# Substitutions in a Minibinder Against MsrA

The target is peptide methionine sulfoxide reductase MsrA, and the binder is a small designed protein of 64 residues.

Target sequence: MAAQTQRAVLAGGCFWGMEELIRRLPGVTATRVGYTGGDVPNATYRNHGTHAEAIEILFDPEATDYRALLEFFFQIHDPSTKNRQGNDIGLSYRSAIYYVDDEQKRIAEDTIADVDASGLWPGKVVTEVEPVGPFWEAEPEHQDYLQRYPDGYTCHFPRPGWRLPARSGSEG

Starting binder sequence: QYPYFKTFEEGIEYAKREIRKRIERLKAASGAEAAHLRFELKYMLDKSQLDDEEEFKEIAKKLQ

Folding the sequences together gives this model.
Amino acid sequence: MAAQTQRAVLAGGCFWGMEELIRRLPGVTATRVGYTGGDVPNATYRNHGTHAEAIEILFDPEATDYRALLEFFFQIHDPSTKNRQGNDIGLSYRSAIYYVDDEQKRIAEDTIADVDASGLWPGKVVTEVEPVGPFWEAEPEHQDYLQRYPDGYTCHFPRPGWRLPARSGSEG
Amino acid sequence: QYPYFKTFEEGIEYAKREIRKRIERLKAASGAEAAHLRFELKYMLDKSQLDDEEEFKEIAKKLQ
Repeated sequence: MAAQTQRAVLAGGCFWGMEELIRRLPGVTATRVGYTGGDVPNATYRNHGTHAEAIEILFDPEATDYRALLEFFFQIHDPSTKNRQGNDIGLSYRSAIYYVDDEQKRIAEDTIADVDASGLWPGKVVTEVEPVGPFWEAEPEHQDYLQRYPDGYTCHFPRPGWRLPARSGSEG
Repeated sequence: QYPYFKTFEEGIEYAKREIRKRIERLKAASGAEAAHLRFELKYMLDKSQLDDEEEFKEIAKKLQ
């Protein structure tokens, strides 16, 4: 197995829109959507307890990095609303970062601090930062949803003003 | 072009418009298209908690 492929797990609201936008990023090699961050086993859409809707992202660290993924994550969803995303209401649609190691935790915390300090977002970041746990893959009809239905529902959009300044050396 | 919303209320009104569009499409749809529209509408109403909205209560009940 290629030791260079890395994994990120993020929750930013309805996973249909999250998957469609994130899959298009350079360096993202695979995605799937599911339920994580709660404690119900064998989670489903109708029975996922305290899990969030989330996306699992596999990426090539030679082509992108975790910080870049997080900056896009913060550009496409509102991280300042607790237990909802736009008009999608409930614990399922909360903002969360599920880190796989201490490096991801550090980068997530640094990114949140930069977002808060920027004043460019509508409020204080309430994104949860938690260790990654079991990821329950969502039903097949939820995978690649907006590829099968390009005019399907989404509330995720890149917001032009929700962008941290480009970092020297990261522009490639 | 991505939609832009200044407020939560504008986002809710956008969601309602998208639901209404699909309800209209469903009236003329059959077969696989109708099945997809029913699935998507059920999901949209559930996650937005608009299924109890007076405008949508009847269609939400039918989509069960």

The structures and binding effects described here are all computed estimates, and only experiments could confirm them.

## F8Y + R25I + Y43W

Three binder positions change. On helix 1, F8 lies against target R84, and R25 forms a salt bridge with target D151. On helix 2, Y43 packs against target W16, Y45 and H142. Briefly: F8Y + R25I + Y43W and predicted binding?

Result: Impairs it, by a large margin, so the starting design remains the running best. The model finds no reliable placement for the new side chains. Replacing R25 with isoleucine removes the charge that pairs with D151, which may contribute, but the three effects cannot be separated.

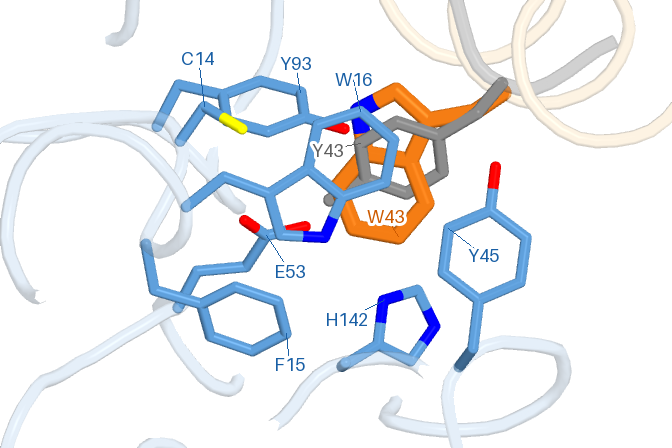
Y43W on the binder, with the old side chain gray, the new one orange and target residues such as W16, Y45 and H142 blue. Only one of the repeated predictions is pictured each time, with dashes for its possible hydrogen bonds; the discussion ignores those that don't recur across predictions.

## A15G + E40Q + Y43M

A15 on helix 1 rests on target N87. E40 on helix 2 hydrogen-bonds to target Y145 and to the backbone of target Y153, and also touches G152. Y43 is the same tyrosine as before, against W16, Y45 and H142. What is the expected binding outcome of A15G + E40Q + Y43M?

Result: Probably much diminished binding, and the starting design stays in place. No trustworthy pose emerges, so there are no new contacts to read. Glutamine is polar but lacks glutamate's negative charge, a possible factor that this group of substitutions cannot isolate.

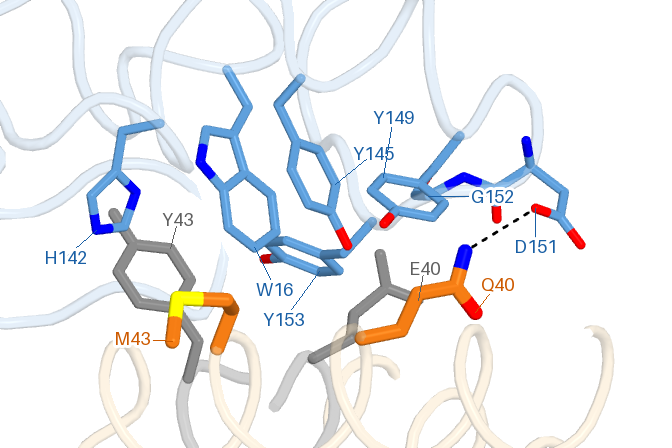
E40Q and Y43M on the binder, near target W16, H142, Y145 and Y153.

## F39W + S48P + E53D

F39, on helix 2, packs against target W16, E141 and Y145. S48, near the end of that helix, only grazes target N87, D88 and I89, and the binder's E53, in a loop, has no lasting contact. What's the predicted binding verdict on F39W + S48P + E53D?

Result: Unfavorable: much weaker binding, with the starting design still the running best. The pose is again unreliable. Proline fits poorly within helices, so S48P is a plausible suspect, but nothing here separates it from its companions.

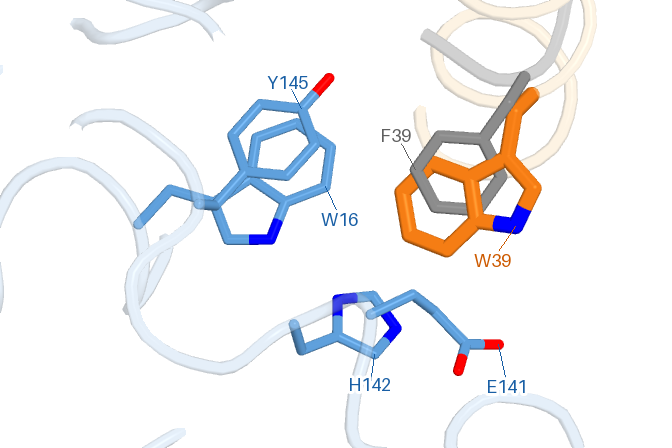
F39W on the binder, beside target W16, E141, H142 and Y145.

## E40K

Now E40 changes alone. Its side chain hydrogen-bonds to target Y145 and to the backbone of Y153, and it packs around Y145, G152 and Y153. Should E40K be avoided?

Result: Yes, predicted binding drops steeply, and the starting design is kept. The lysine has no dependable pose. Since this substitution stands alone, the loss belongs to it: lysine reverses the charge at position 40, and probably cannot replace glutamate's hydrogen bonds.

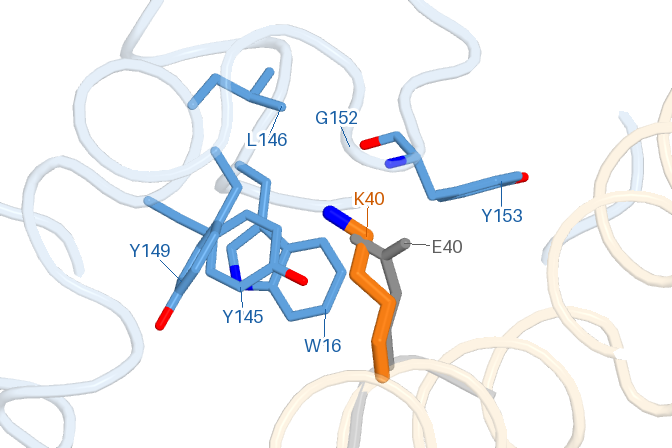
E40K on the binder, laid onto the earlier design's pose, near target W16, Y145, G152 and Y153.

## Y43M

Y43 on helix 2 sits against target W16, Y45 and H142. Here methionine replaces it with nothing else altered. Would the Y43M variant be expected to lose or gain affinity relative to the running best?

Result: It is predicted to gain affinity, and it becomes the new running best. M43 keeps W16 and Y45 but gives up H142, while binder K47 gains a salt bridge with target E53. Methionine is flexible and hydrophobic, which probably suits the aromatic W16 and Y45.

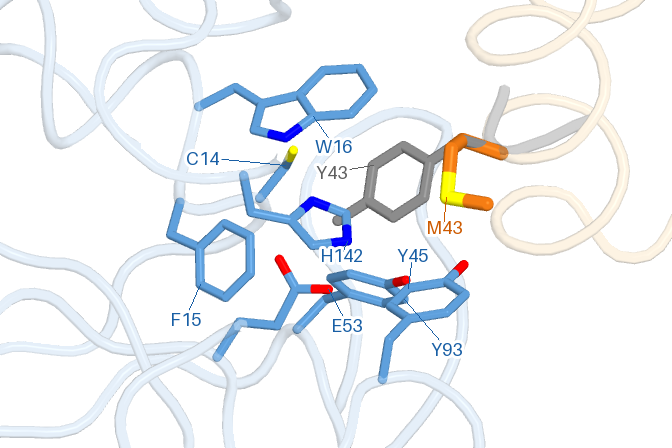
Y43M on the binder, near target W16, Y45, E53 and H142.

## E40L

With M43 in place, E40 still hydrogen-bonds to target Y145 and the backbone of Y153, and packs on G152 and Y153. Leucine is similar in bulk but uncharged and nonpolar. Briefly: E40L and predicted binding?

Result: Impairs it severely, so the Y43M design remains the running best. L40 turns up against target W16, and the contacts with Y145, G152 and Y153 are gone. A hydrophobic side chain cannot form the hydrogen bonds E40 made, which likely explains much of the loss.

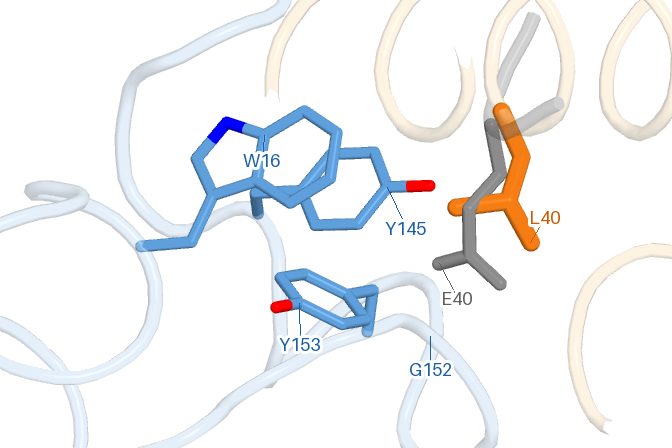
E40L on the binder, near target W16, Y145, G152 and Y153.

## E40K with M43 in place

The lysine substitution returns, this time beside M43. E40's hydrogen bonds to target Y145 and the Y153 backbone are again at stake. What is the expected binding outcome of E40K in this setting?

Result: Probably greatly diminished binding, and the Y43M design stays. The lysine once more lacks a credible pose. Methionine at position 43 does not rescue it, consistent with a need for glutamate's negative charge.

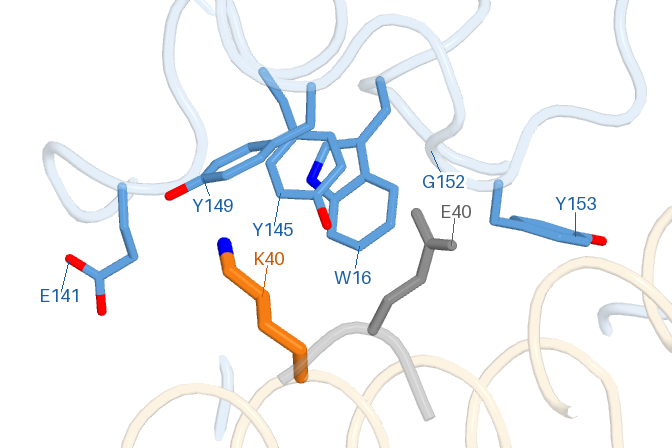
E40K on the binder carrying M43, near target W16, E141, Y145 and Y153.

## Q1K

Q1 is the binder's first residue, in a loop, with no steady contact to the target. Lysine adds a positive charge there. What's the predicted binding verdict on Q1K?

Result: Indifferent: no real change is expected, and the Y43M design is retained. K1 finds no steady contact either, so there is little for the substitution to alter.

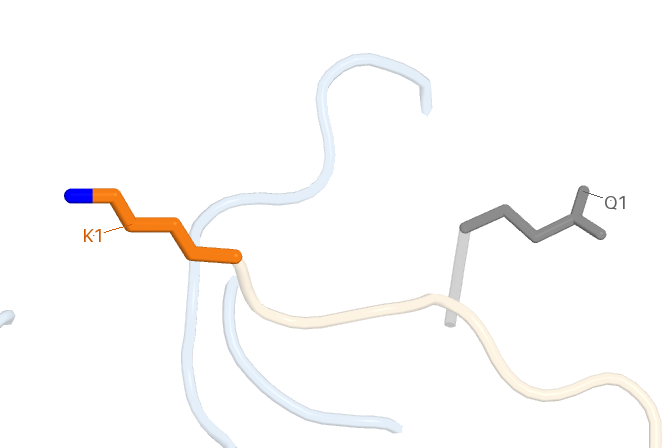
Q1K on the binder, with the old binder laid onto the new pose and no target residue close enough to draw.

## F8Y

F8 on helix 1 now packs on target I89. Tyrosine keeps the aromatic ring and adds a hydroxyl group. Should F8Y be avoided?

Result: Yes, predicted binding drops, though not as severely as with the E40 substitutions. The Y43M design carries on. Y8 merely brushes I89, and binder F39 loses its contact with target E141. The added polar group probably sits less well beside hydrophobic I89.

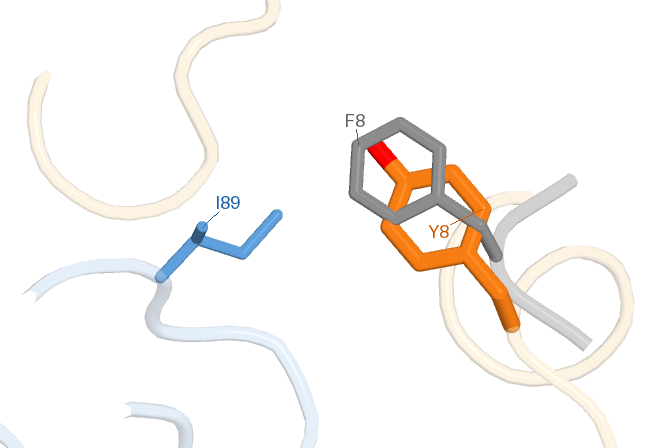
F8Y on the binder, near target I89.

## F39Y

F39 on helix 2 packs against target W16, E141 and Y145. Tyrosine is again the more polar relative of phenylalanine. Does the F39Y variant look set to lose or gain affinity relative to the running best?

Result: It is predicted to lose a great deal of affinity, so the Y43M design remains. The model offers no dependable pose for Y39. The extra hydroxyl may be unwelcome here, but the contacts do not show why the loss is so large.

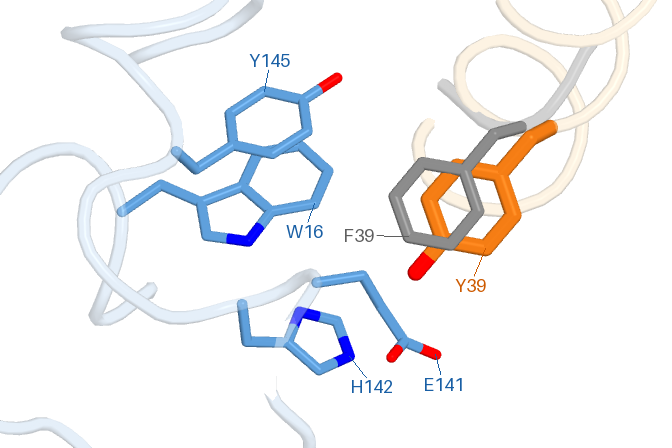
F39Y on the binder, beside target W16, E141, H142 and Y145.

## H36I + M43V + Q49W

H36 on helix 2 hydrogen-bonds to target Y145 and packs on Y145 and Y149. M43 rests on W16 and Y45, and Q49, in the loop after the helix, touches I89. Briefly: H36I + M43V + Q49W and predicted binding?

Result: Impairs it heavily, leaving the Y43M design in place. None of the three new side chains is placed with confidence. Isoleucine cannot make H36's hydrogen bond, one likely cost among changes that cannot be untangled.

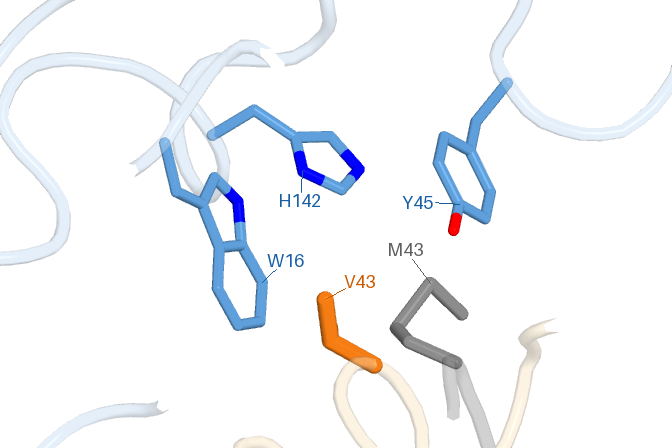
M43V on the binder, near target W16, Y45 and H142.

## Y2I + D46E + K47R

Y2, in the opening loop, packs on target C155 and F157. D46 on helix 2 hydrogen-bonds to target Y45. Its neighbor K47 packs on C14, D88 and Y93, forms a salt bridge with target E53, and pairs backbone to backbone with I89. What is the expected binding outcome of Y2I + D46E + K47R?

Result: Probably far weaker binding, and the Y43M design holds its place. The new pose is unreliable. D46E and K47R both preserve charge, so charge alone does not account for the loss, and the contacts do not reveal which substitution matters most.

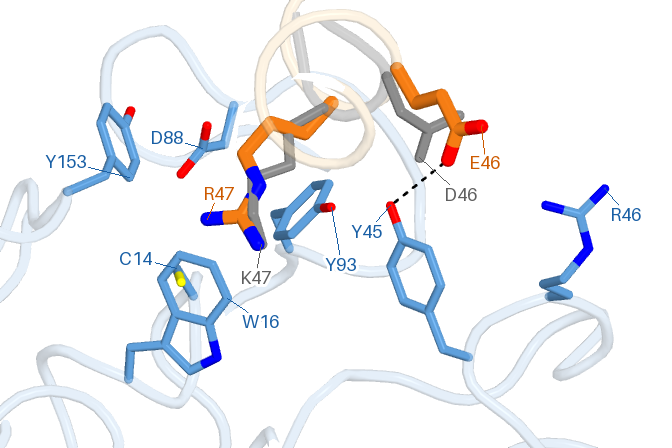
K47R and D46E on the binder, near target C14, Y45, D88 and Y93.

## D46I

D46 is now tested alone. Its side chain hydrogen-bonds to target Y45. What's the predicted binding verdict on D46I?

Result: Unfavorable: weaker binding, and the Y43M design continues. I46 has no steady contact with the target. Isoleucine's nonpolar side chain cannot replace the hydrogen bond to Y45, the likeliest reason for the decline.

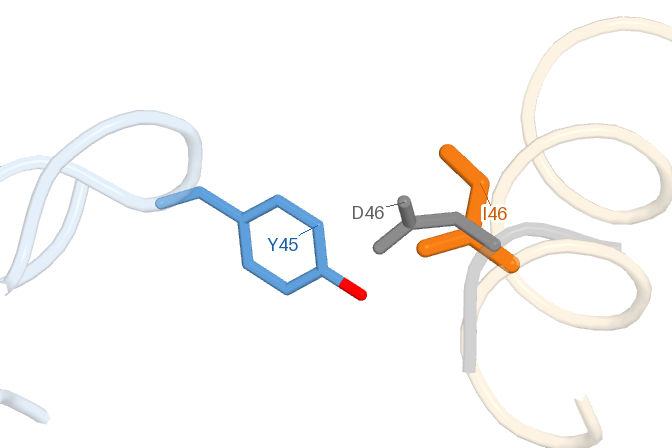
D46I on the binder, near target Y45.

## G11A + A15G + F39W

On helix 1, G11 barely reaches target N87, while A15 packs on it. On helix 2, F39 packs on W16, E141 and Y145. Should G11A + A15G + F39W be avoided?

Result: No, the trio is predicted to boost binding by a large margin, and it becomes the new running best. A11 now packs on target G86, G15 only skims N87, and W39 adds H142 to F39's old contacts. Elsewhere, binder P3 meets F157, I12 meets N87, and Y14 hydrogen-bonds to the backbone of T154, while K47 loses its salt bridge with E53. Tryptophan's larger aromatic surface may help, but the gain belongs to the three together.

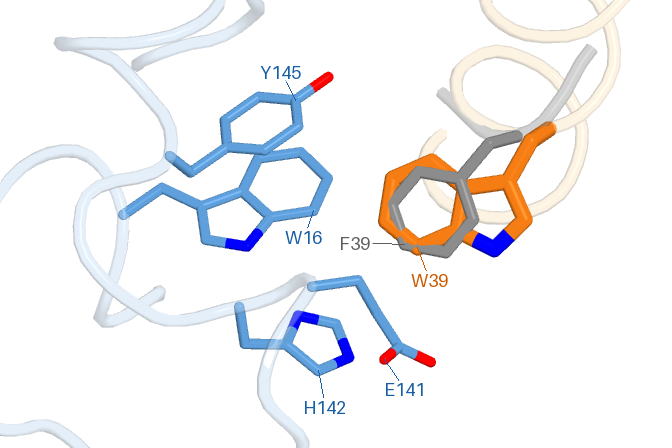
F39W on the binder, beside target W16, E141, H142 and Y145.

## E18Q + E40D + Q49F

E18 on helix 1 scarcely meets target Y153. E40 packs on W16, Y145 and G152, with hydrogen bonds to Y145 and the Y153 backbone. Q49 touches I89. Would the E18Q + E40D + Q49F variant be expected to lose or gain affinity relative to the running best?

Result: It is predicted to lose much affinity, so the W39 design stays. No new side chain has a reliable pose. Aspartate keeps the negative charge at position 40 but is shorter, so reach may matter too, though the other two substitutions cloud the picture.

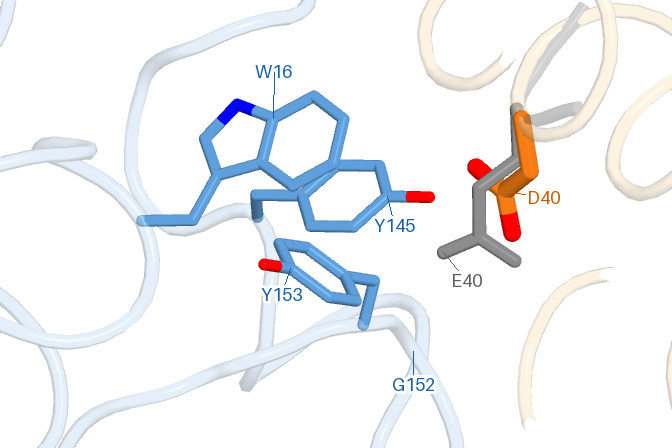
E40D on the binder, laid onto the earlier design's pose, near target W16, Y145, G152 and Y153.

## F8D

F8 now packs on target R84 and I89. Aspartate brings a negative charge close to positively charged R84. Briefly: F8D and predicted binding?

Result: Impairs it, and the W39 design remains the running best. D8 does form a salt bridge with R84, and the side chain of Q49 gains a hydrogen bond to the I89 backbone. Yet F8's packing on I89 is gone, as is I12's on N87. The new charge pair probably does not repay the lost hydrophobic contact.

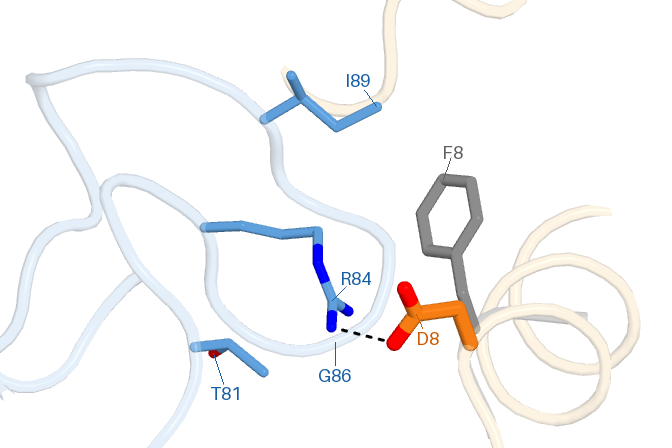
F8D on the binder, near target R84, G86 and I89.

## E40K with W39 and M43 in place

Lysine is placed at position 40 once more, now beside W39. E40 packs on target W16, Y145 and G152 and hydrogen-bonds to Y145 and the Y153 backbone. What is the expected binding outcome of E40K here?

Result: Probably much diminished binding, so the W39 design is kept. The lysine again has no dependable pose. The same penalty appears in all three backgrounds, in keeping with a reversed charge that this site does not accommodate.

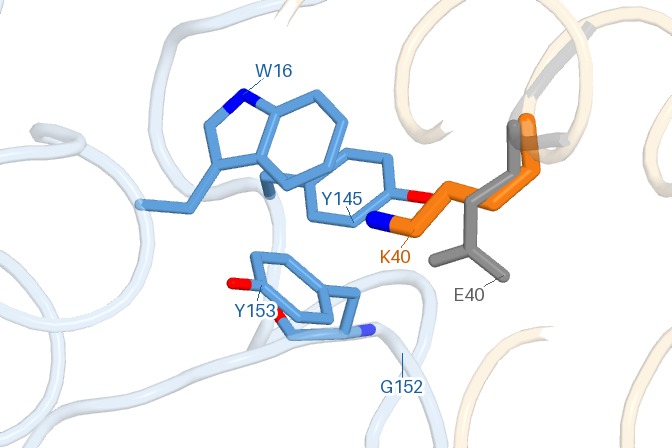
E40K on the binder, laid onto the earlier design's pose, near target W16, Y145, G152 and Y153.

## The best design overall

The design predicted to bind best carries G11A + A15G + F39W + Y43M relative to the start, with a large predicted gain over it.

Final binder sequence: QYPYFKTFEEAIEYGKREIRKRIERLKAASGAEAAHLRWELKMMLDKSQLDDEEEFKEIAKKLQ

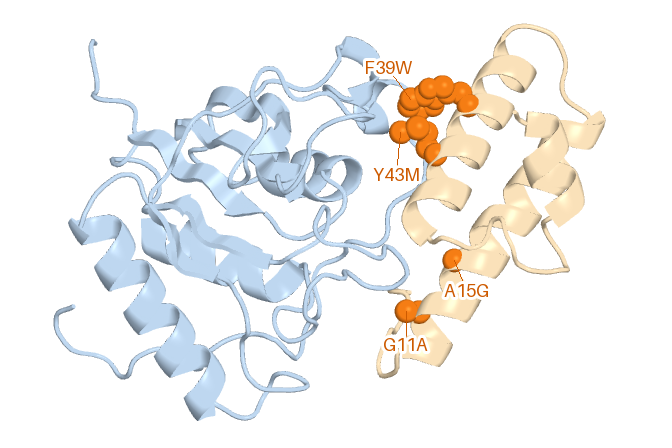
The whole final complex, with the target pale blue, the binder pale orange, and side chains that differ from the start shown as orange spheres.

## What this target wants from a binder

The predictions favor a helix 2 that presents a glutamate at position 40, facing target Y145, G152 and Y153. Lysine and leucine each fail there alone, while glutamine and aspartate fail only in groups, so the case against those two is weaker.

Position 39 favors a large aromatic side chain against target W16, E141 and Y145. Tyrosine fares badly alone. Tryptophan belongs to the best design but also to one failed group, so its own contribution is unproven. At 43, methionine is favored over tyrosine beside W16 and Y45; tryptophan and valine were seen only in failed groups.

Position 46 favors aspartate, which hydrogen-bonds to target Y45, over isoleucine. On helix 1, position 8 favors phenylalanine, since the more polar tyrosine and the charged aspartate both weaken predicted binding. The small residues at 11 and 15 suit the final design, but were never tested apart.

Y2, H36, K47 and Q49 also touch the target. They changed only in failed groups, so keeping them is the cautious choice rather than a demonstrated need. Position 1 appears free to vary, at least from glutamine to lysine.

What to avoid, then, is a positive or nonpolar side chain at 40, added polarity at 8 or 39, and the loss of the hydrogen-bonding side chain at 46.